Researcher: A lysine on one of the target's strands meets two antibody aspartates at this site. The target is a DUF2007 domain-containing protein from Flavobacteriaceae, and the binder is an antibody Fv.

Target: MMKEHIKIFTGTSILVNRLAYLLDQINIPSIIKDDRESGRLAGFGTFGDSSELHIFNTDLEQATNVIENFQKEIKK

Starting design: VH: EVQLVQSGAEVKKPGSSVKVSCKASGYTFTEHDMHWVRQAPGQGLEWIGEIDPSSGSTKYNQKFKDRATLTVDKSTSTAYMELSSLRSEDTAVYYCARGGQFPALGKMDVWGQGTLVTVSS VL: DIQMTQSPSSVSASVGDRVTITCKASQSISIWLAWYQQKPGKSPKLLIYKASNLESGVPSRFSDSGSGTDFTLTISSLQPEDFATYFCQQSSLYTTTFGGGTKVEIK

Here is the predicted structure of the unmutated complex.
Amino acid sequence: MMKEHIKIFTGTSILVNRLAYLLDQINIPSIIKDDRESGRLAGFGTFGDSSELHIFNTDLEQATNVIENFQKEIKK
Amino acid sequence: EVQLVQSGAEVKKPGSSVKVSCKASGYTFTEHDMHWVRQAPGQGLEWIGEIDPSSGSTKYNQKFKDRATLTVDKSTSTAYMELSSLRSEDTAVYYCARGGQFPALGKMDVWGQGTLVTVSS
Amino acid sequence: DIQMTQSPSSVSASVGDRVTITCKASQSISIWLAWYQQKPGKSPKLLIYKASNLESGVPSRFSDSGSGTDFTLTISSLQPEDFATYFCQQSSLYTTTFGGGTKVEIK
Repeated sequence: MMKEHIKIFTGTSILVNRLAYLLDQINIPSIIKDDRESGRLAGFGTFGDSSELHIFNTDLEQATNVIENFQKEIKK
Repeated sequence: EVQLVQSGAEVKKPGSSVKVSCKASGYTFTEHDMHWVRQAPGQGLEWIGEIDPSSGSTKYNQKFKDRATLTVDKSTSTAYMELSSLRSEDTAVYYCARGGQFPALGKMDVWGQGTLVTVSS
Repeated sequence: DIQMTQSPSSVSASVGDRVTITCKASQSISIWLAWYQQKPGKSPKLLIYKASNLESGVPSRFSDSGSGTDFTLTISSLQPEDFATYFCQQSSLYTTTFGGGTKVEIK
């Protein structure tokens, strides 16, 4: 299987960092992509836009329980 | 409430292009991917592609890669699907559909009302 | 691409019947499957996502089971409003694919 990063979540920076922390607790590395920061193209009024969390596709099955629990945690 | 409102029906000639709009409201537009799905009369659902509104990144069904273009306008929370080189078999209802915040969950939880595109000579 | 094979293509049933619809993926999709209901002239409506997670407002008579390649949607006691076409849907790393649909008709 070719190893590549996939997007698993898009949300506020606070939520993305929370999920990244939870995945780190089970030794799943992740990458946070913030299009404003990544591109340095964000306009003055676009701060606070969505962030993305990415993991290796080969880690998705192991991450499933963390993702499910996180979804329940943020669901209102 | 979350809503996706699409542009009206179109009648097009073969060889032309169509651009369907989908205006989103009631949620943070950049937090959800936007999908486009079509349904020919009497047929099933066919995924065209998706766009990440925050980055503009797109994924396409290989069948449409050379003819479909997905774009967004973040300032108006509107997604667009353009299909070029139209043929009669492109006659279908075209839907926009909001993806979840968890793309791996594979859900499209809110759908537009659909836009009928008729391609006839 | 992952192909989704849905069966049966149609089923005739009476109110109160238990209806079972299957969906097979050409390769493992783990639990990443959704089910949609579509009534004539209407947009599809999400029923179930991530295998076994009912969307808000969906009656508990709808359930699914399965993982990997074989998935089943069950309507435990068919109601008049359940006569519709049902589609399964997967999301892979690269594409999204729908099954061919199953029309549930009144017997």

Modeller: Every structure and outcome here is predicted, and none rests on a binding measurement. Numbering runs sequentially along each chain. Antibody residues are marked heavy or light, and all others are the target's. Each variant is compared with the baseline, the best design so far.

Researcher: What do heavy D52I and S54G do together?

Modeller: Heavy Asp52 forms a salt bridge with Lys7 and lies near the like-charged Glu52, to which heavy Ser54 hydrogen-bonds. The variant underperforms in silico. No reliable pose emerges. Losing both polar links may be the cause, but neither change can be singled out.

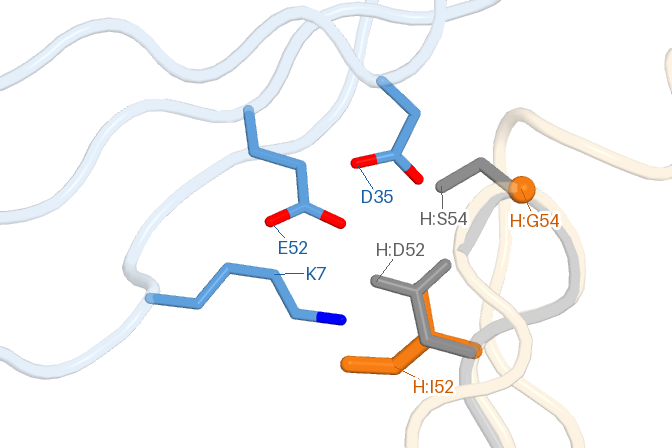
Heavy D52I and S54G overlaid on the earlier pose near Lys7 and Glu52, with old side chains gray, new ones orange and target residues blue. Throughout, dashed lines are the polar contacts of just the one model drawn; only those that persist from model to model count as bonds in the text.

Researcher: And heavy F102L with P103I?

Modeller: Heavy Phe102 nestles among Phe9, Ile67, Phe70, Gln71 and Ile74, while heavy Pro103 rests against Lys7 and Ile8. This pair underperforms in silico. Its placement is uncertain, so a poorer loop fit is only a guess.

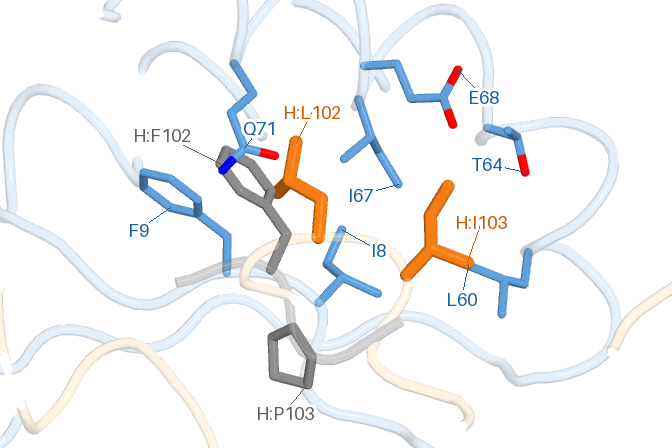
Heavy F102L and P103I near Ile8, Phe9, Ile67 and Gln71.

Researcher: What about heavy S54N?

Modeller: The serine hydrogen-bonds to Glu52. The variant outperforms the baseline by far in silico and replaces it. Asparagine keeps that bond, lies against Ser50 and bonds to its backbone. Elsewhere, heavy Lys74 gains a salt bridge to Asp49, and heavy Pro103 loses touch with Lys7. The longer amide probably links partners that serine cannot span.

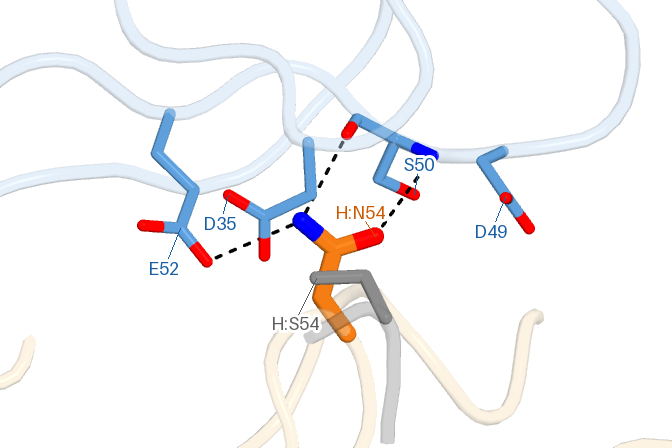
Heavy S54N near Asp49, Ser50 and Glu52.

Researcher: How does heavy P103L fare with light Y94A?

Modeller: The proline touches Ile8, and the tyrosine leans on Glu4 and hydrogen-bonds to it and Asn57. In silico, the combination underperforms badly. It yields no dependable pose. Lost loop stiffness, lost tyrosine bonds or both could be responsible.

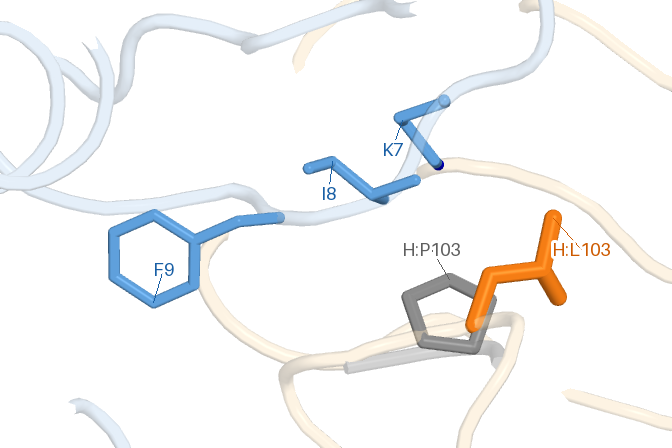
Heavy P103L near Lys7, Ile8 and Phe9.

Researcher: And heavy F102L alone?

Modeller: The ring sits between Phe9 and the helix carrying Ile67, Phe70, Gln71 and Ile74. Leucine underperforms in silico by a wide margin. It touches Ile8 and Ile67 in a shifted pose, and the losses include heavy Gln101's backbone bond to Thr10 and the Asp49 salt bridge. On this baseline, the smaller side chain seems less able to hold the pose.

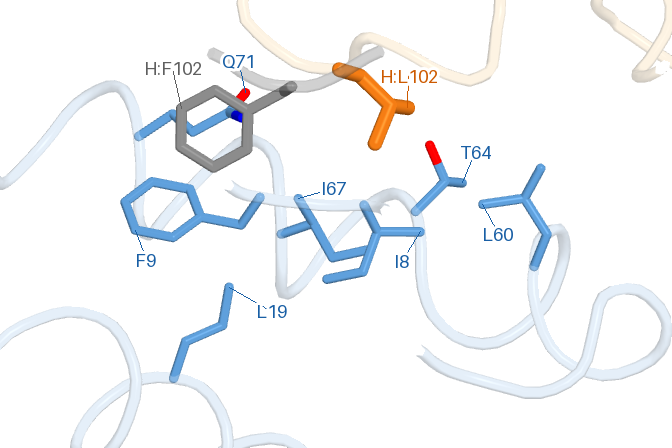
Heavy F102L near Ile8, Phe9 and Ile67.

Researcher: What happens with heavy K107G and light S92N?

Modeller: Heavy Lys107 lies near the positive Lys75, and light Ser92 has no lasting target contact. The pair outperforms in silico and becomes the baseline. Neither new residue holds a contact, though heavy Leu105 now reaches Ile67. Relief of charge repulsion is plausible, but the changes are not tested separately.

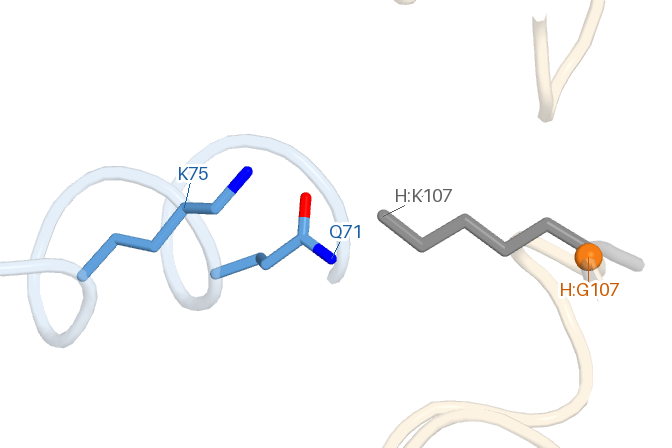
Heavy K107G near Gln71 and Lys75.

Researcher: What does heavy F102L do on this baseline?

Modeller: The ring has the same partners as before. This time leucine performs about equally in silico, and phenylalanine stays. Leucine keeps all those partners except Ile74. The ring's importance apparently depends on the surrounding sequence.

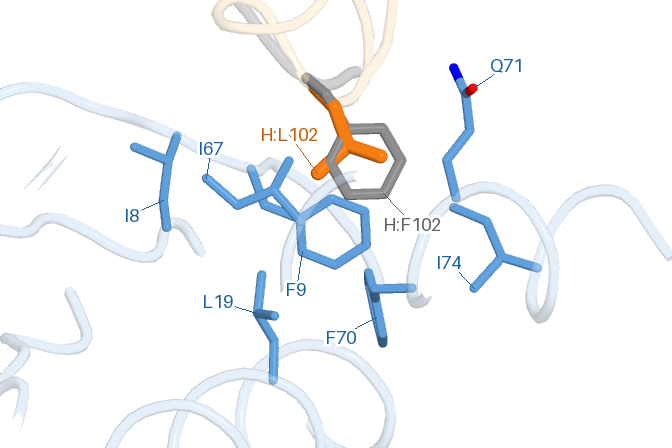
Heavy F102L near Phe9, Ile67, Phe70 and Ile74.

Researcher: And heavy P103I alone?

Modeller: Here the proline contacts Lys7 and Ile8. Isoleucine underperforms in silico. It touches Ile8 and adds a backbone bond there, but loses Lys7. Heavy Ala104 also leaves Leu60, and light Tyr94 loses contacts with Glu4 and Asn57. Proline may shape the loop so that its neighbours fit.

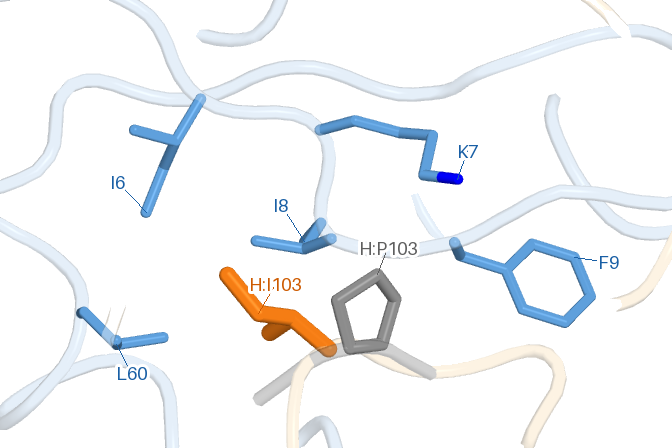
Heavy P103I near Lys7, Ile8 and Leu60.

Researcher: What about light K50R?

Modeller: The lysine lies against Glu68 in a salt bridge. The variant roughly matches the baseline in silico and is not kept. Arginine preserves the bridge and reaches Thr64, while light Asn53 bonds to Glu68. Either positive side chain seems to serve.

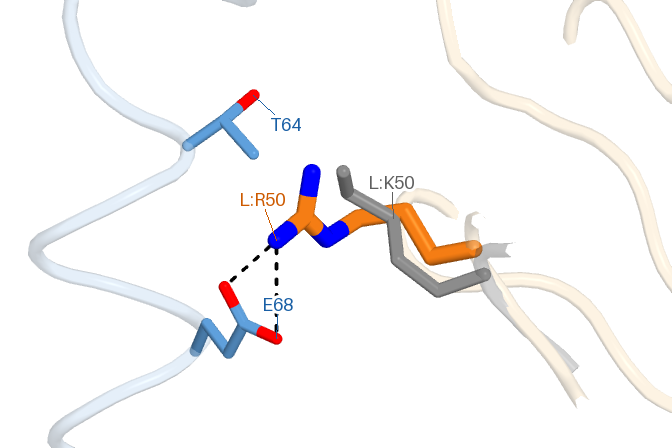
Light K50R near Thr64 and Glu68.

Researcher: How does heavy N54E fare?

Modeller: The asparagine touches and hydrogen-bonds to Ser50 and Glu52. In silico, glutamate underperforms it. The new side chain still touches both, and Asp35 too, but loses the bonds and brings negative charge near Asp35 and Asp49. This acidic patch probably prefers a neutral hydrogen-bond donor.

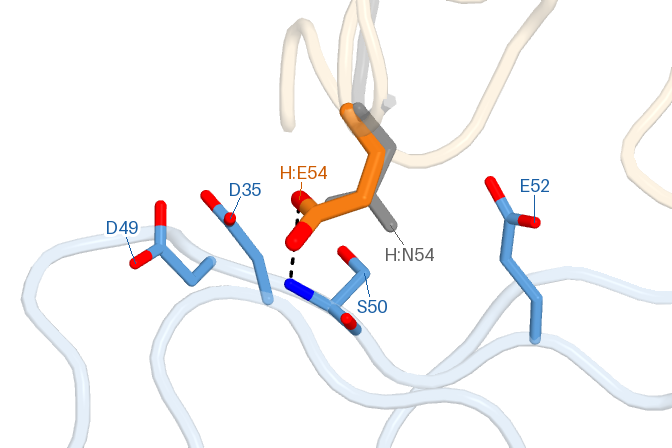
Heavy N54E near Asp35, Asp49, Ser50 and Glu52.

Researcher: And heavy E31S?

Modeller: The glutamate rests on Gly11. This variant underperforms sharply in silico. Serine only grazes Thr10 and Asp49, which suggests it is too short to cover the glycine.

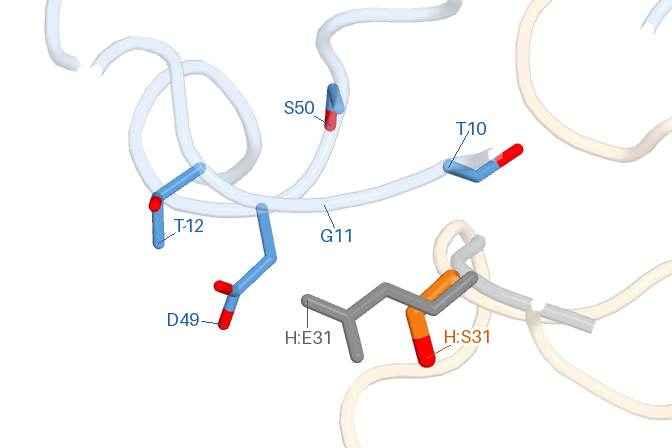
Heavy E31S near Thr10, Gly11 and Asp49.

Researcher: What comes of heavy L105E with light Y49L?

Modeller: Heavy Leu105 lies along Ile67, Glu68 and Gln71, and light Tyr49 hydrogen-bonds to Gln71 and Lys75. Together the changes greatly underperform in silico. There is no trustworthy pose to inspect. An acid near Glu68 and the missing tyrosine hydroxyl are both possible causes.

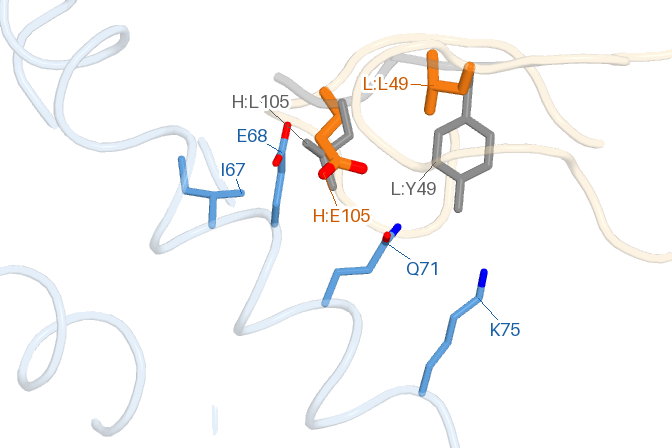
Heavy L105E and light Y49L overlaid on the earlier pose near Ile67, Glu68, Gln71 and Lys75.

Researcher: And heavy T30H with light I31Y?

Modeller: The threonine hydrogen-bonds to Ser50, while the isoleucine has no persistent contact in this baseline. The variant underperforms in silico. Histidine still bonds to Ser50, and tyrosine reaches Glu61 and Thr64. However, heavy Asn54 loses Ser50, and heavy Gln101 loses its backbone pairing with Thr10. Those losses may outweigh the added packing.

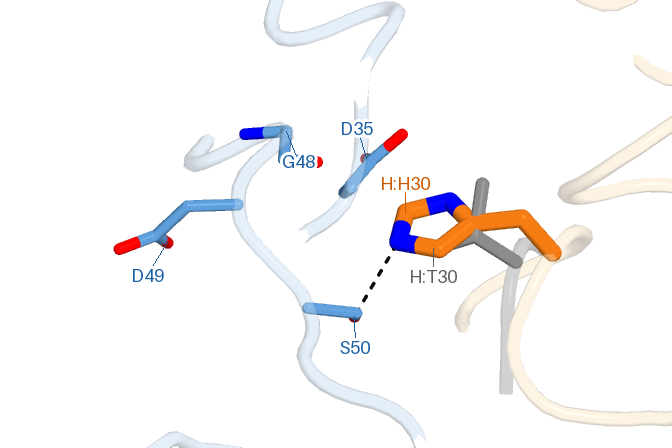
Heavy T30H near Asp49 and Ser50.

Researcher: What does heavy D52W do?

Modeller: The aspartate pairs with Lys7, close to Glu52. Tryptophan underperforms heavily in silico. It lies against Lys7 without a salt bridge, and heavy Asn54 and light Tyr94 each lose a contact. The bridge seems worth the nearby repulsion, though bulk may also hurt.

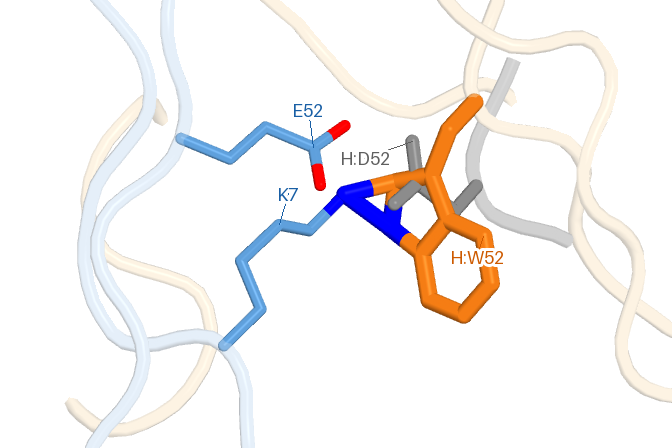
Heavy D52W near Lys7 and Glu52.

Researcher: What about light S91G?

Modeller: The serine makes no consistent target contact. Glycine outperforms it in silico and joins the baseline. It makes no such contact either, and light Lys50 stops packing against Glu68. The contacts do not explain this gain.

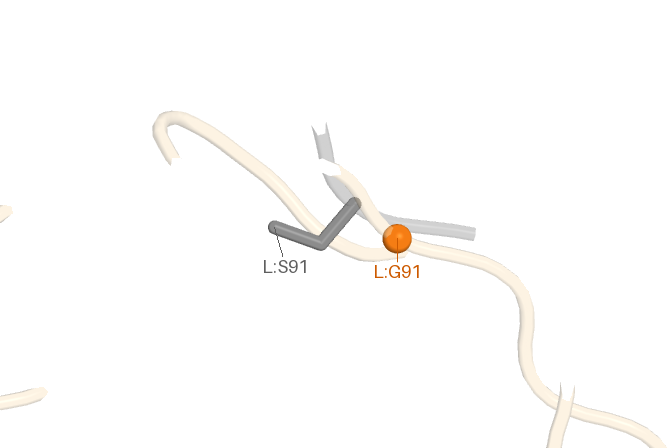
Light S91G, with no target residue close enough to draw.

Researcher: And light K50E?

Modeller: The lysine now only brushes Thr64 and Glu68. In silico, the variant underperforms severely. The pose differs, and glutamate finds no stable partner. Since arginine was tolerated earlier, repulsion from Glu68 is a likely reason.

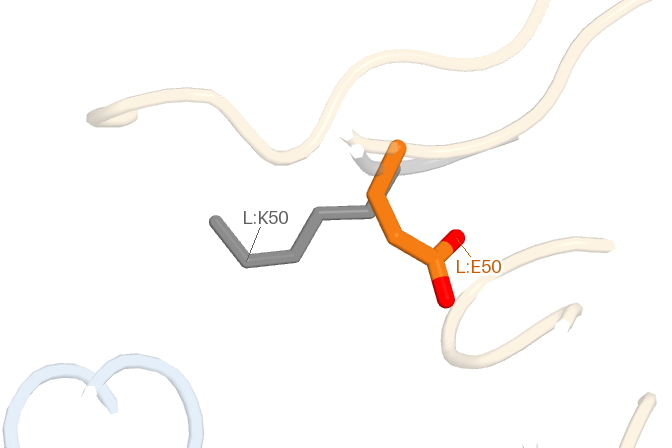
Light K50E, with the old binder overlaid on the new pose and no target residue close enough to draw.

Researcher: How does heavy Q101F fare?

Modeller: The glutamine lies against Phe9 and bonds to the Thr10 backbone through both its own backbone and its side chain. Phenylalanine underperforms by a large margin in silico. It keeps the Phe9 contact but loses both bonds, which probably anchor the loop to this strand.

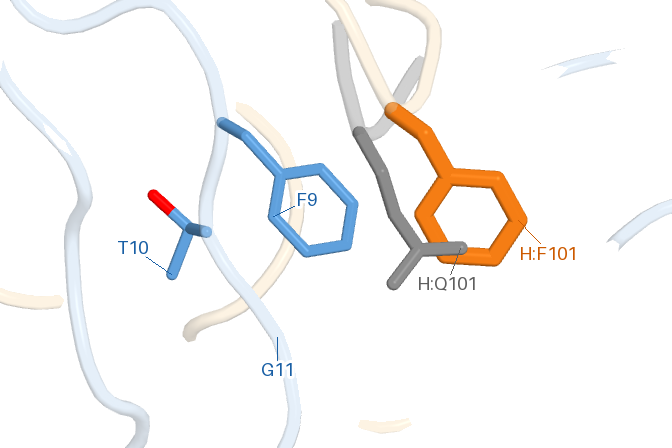
Heavy Q101F near Phe9, Thr10 and Gly11.

Researcher: Which design is best overall?

Modeller: The one carrying heavy S54N and K107G with light S91G and S92N. It far outperforms the start in silico, and its interface is predicted with confidence.

Final design: VH: EVQLVQSGAEVKKPGSSVKVSCKASGYTFTEHDMHWVRQAPGQGLEWIGEIDPNSGSTKYNQKFKDRATLTVDKSTSTAYMELSSLRSEDTAVYYCARGGQFPALGGMDVWGQGTLVTVSS VL: DIQMTQSPSSVSASVGDRVTITCKASQSISIWLAWYQQKPGKSPKLLIYKASNLESGVPSRFSDSGSGTDFTLTISSLQPEDFATYFCQQGNLYTTTFGGGTKVEIK

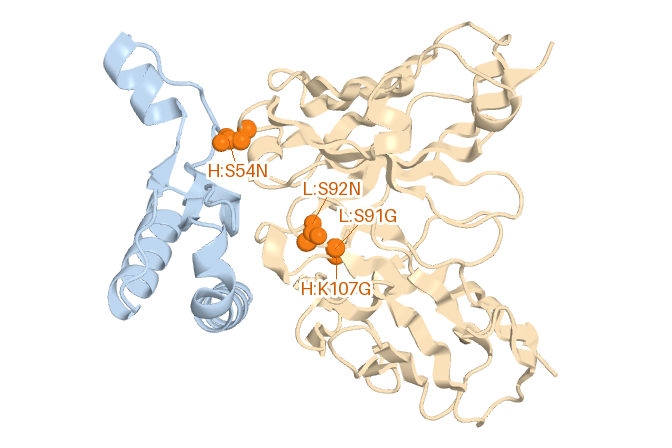
The final complex, with the target pale blue, the binder pale orange and side chains that differ from the start as orange spheres.

Researcher: What does this target want from a binder?

Modeller: The predictions favor a hydrophobic centre with well-matched polar edges. Heavy Phe102 fills the space between Phe9 and the helix, where leucine serves in only one background, and heavy Pro103 and Leu105 flank it. Along the strand, the predictions favor glutamine at heavy 101 for the Thr10 backbone, glutamate's reach at heavy 31 for Gly11, and aspartate at heavy 52, which joins heavy Asp33 at Lys7.

They also favor a neutral amide at heavy 54, a positive charge at light 50 and, for unclear reasons, glycine at light 91. Light Tyr49 and Tyr94 supply hydrogen bonds, though they and heavy Leu105 are changed only in pairs.

The predictions argue against acids facing Asp35, Asp49 or Glu68, possibly against a positive charge beside Lys75, and against bulk that costs an existing hydrogen bond or salt bridge.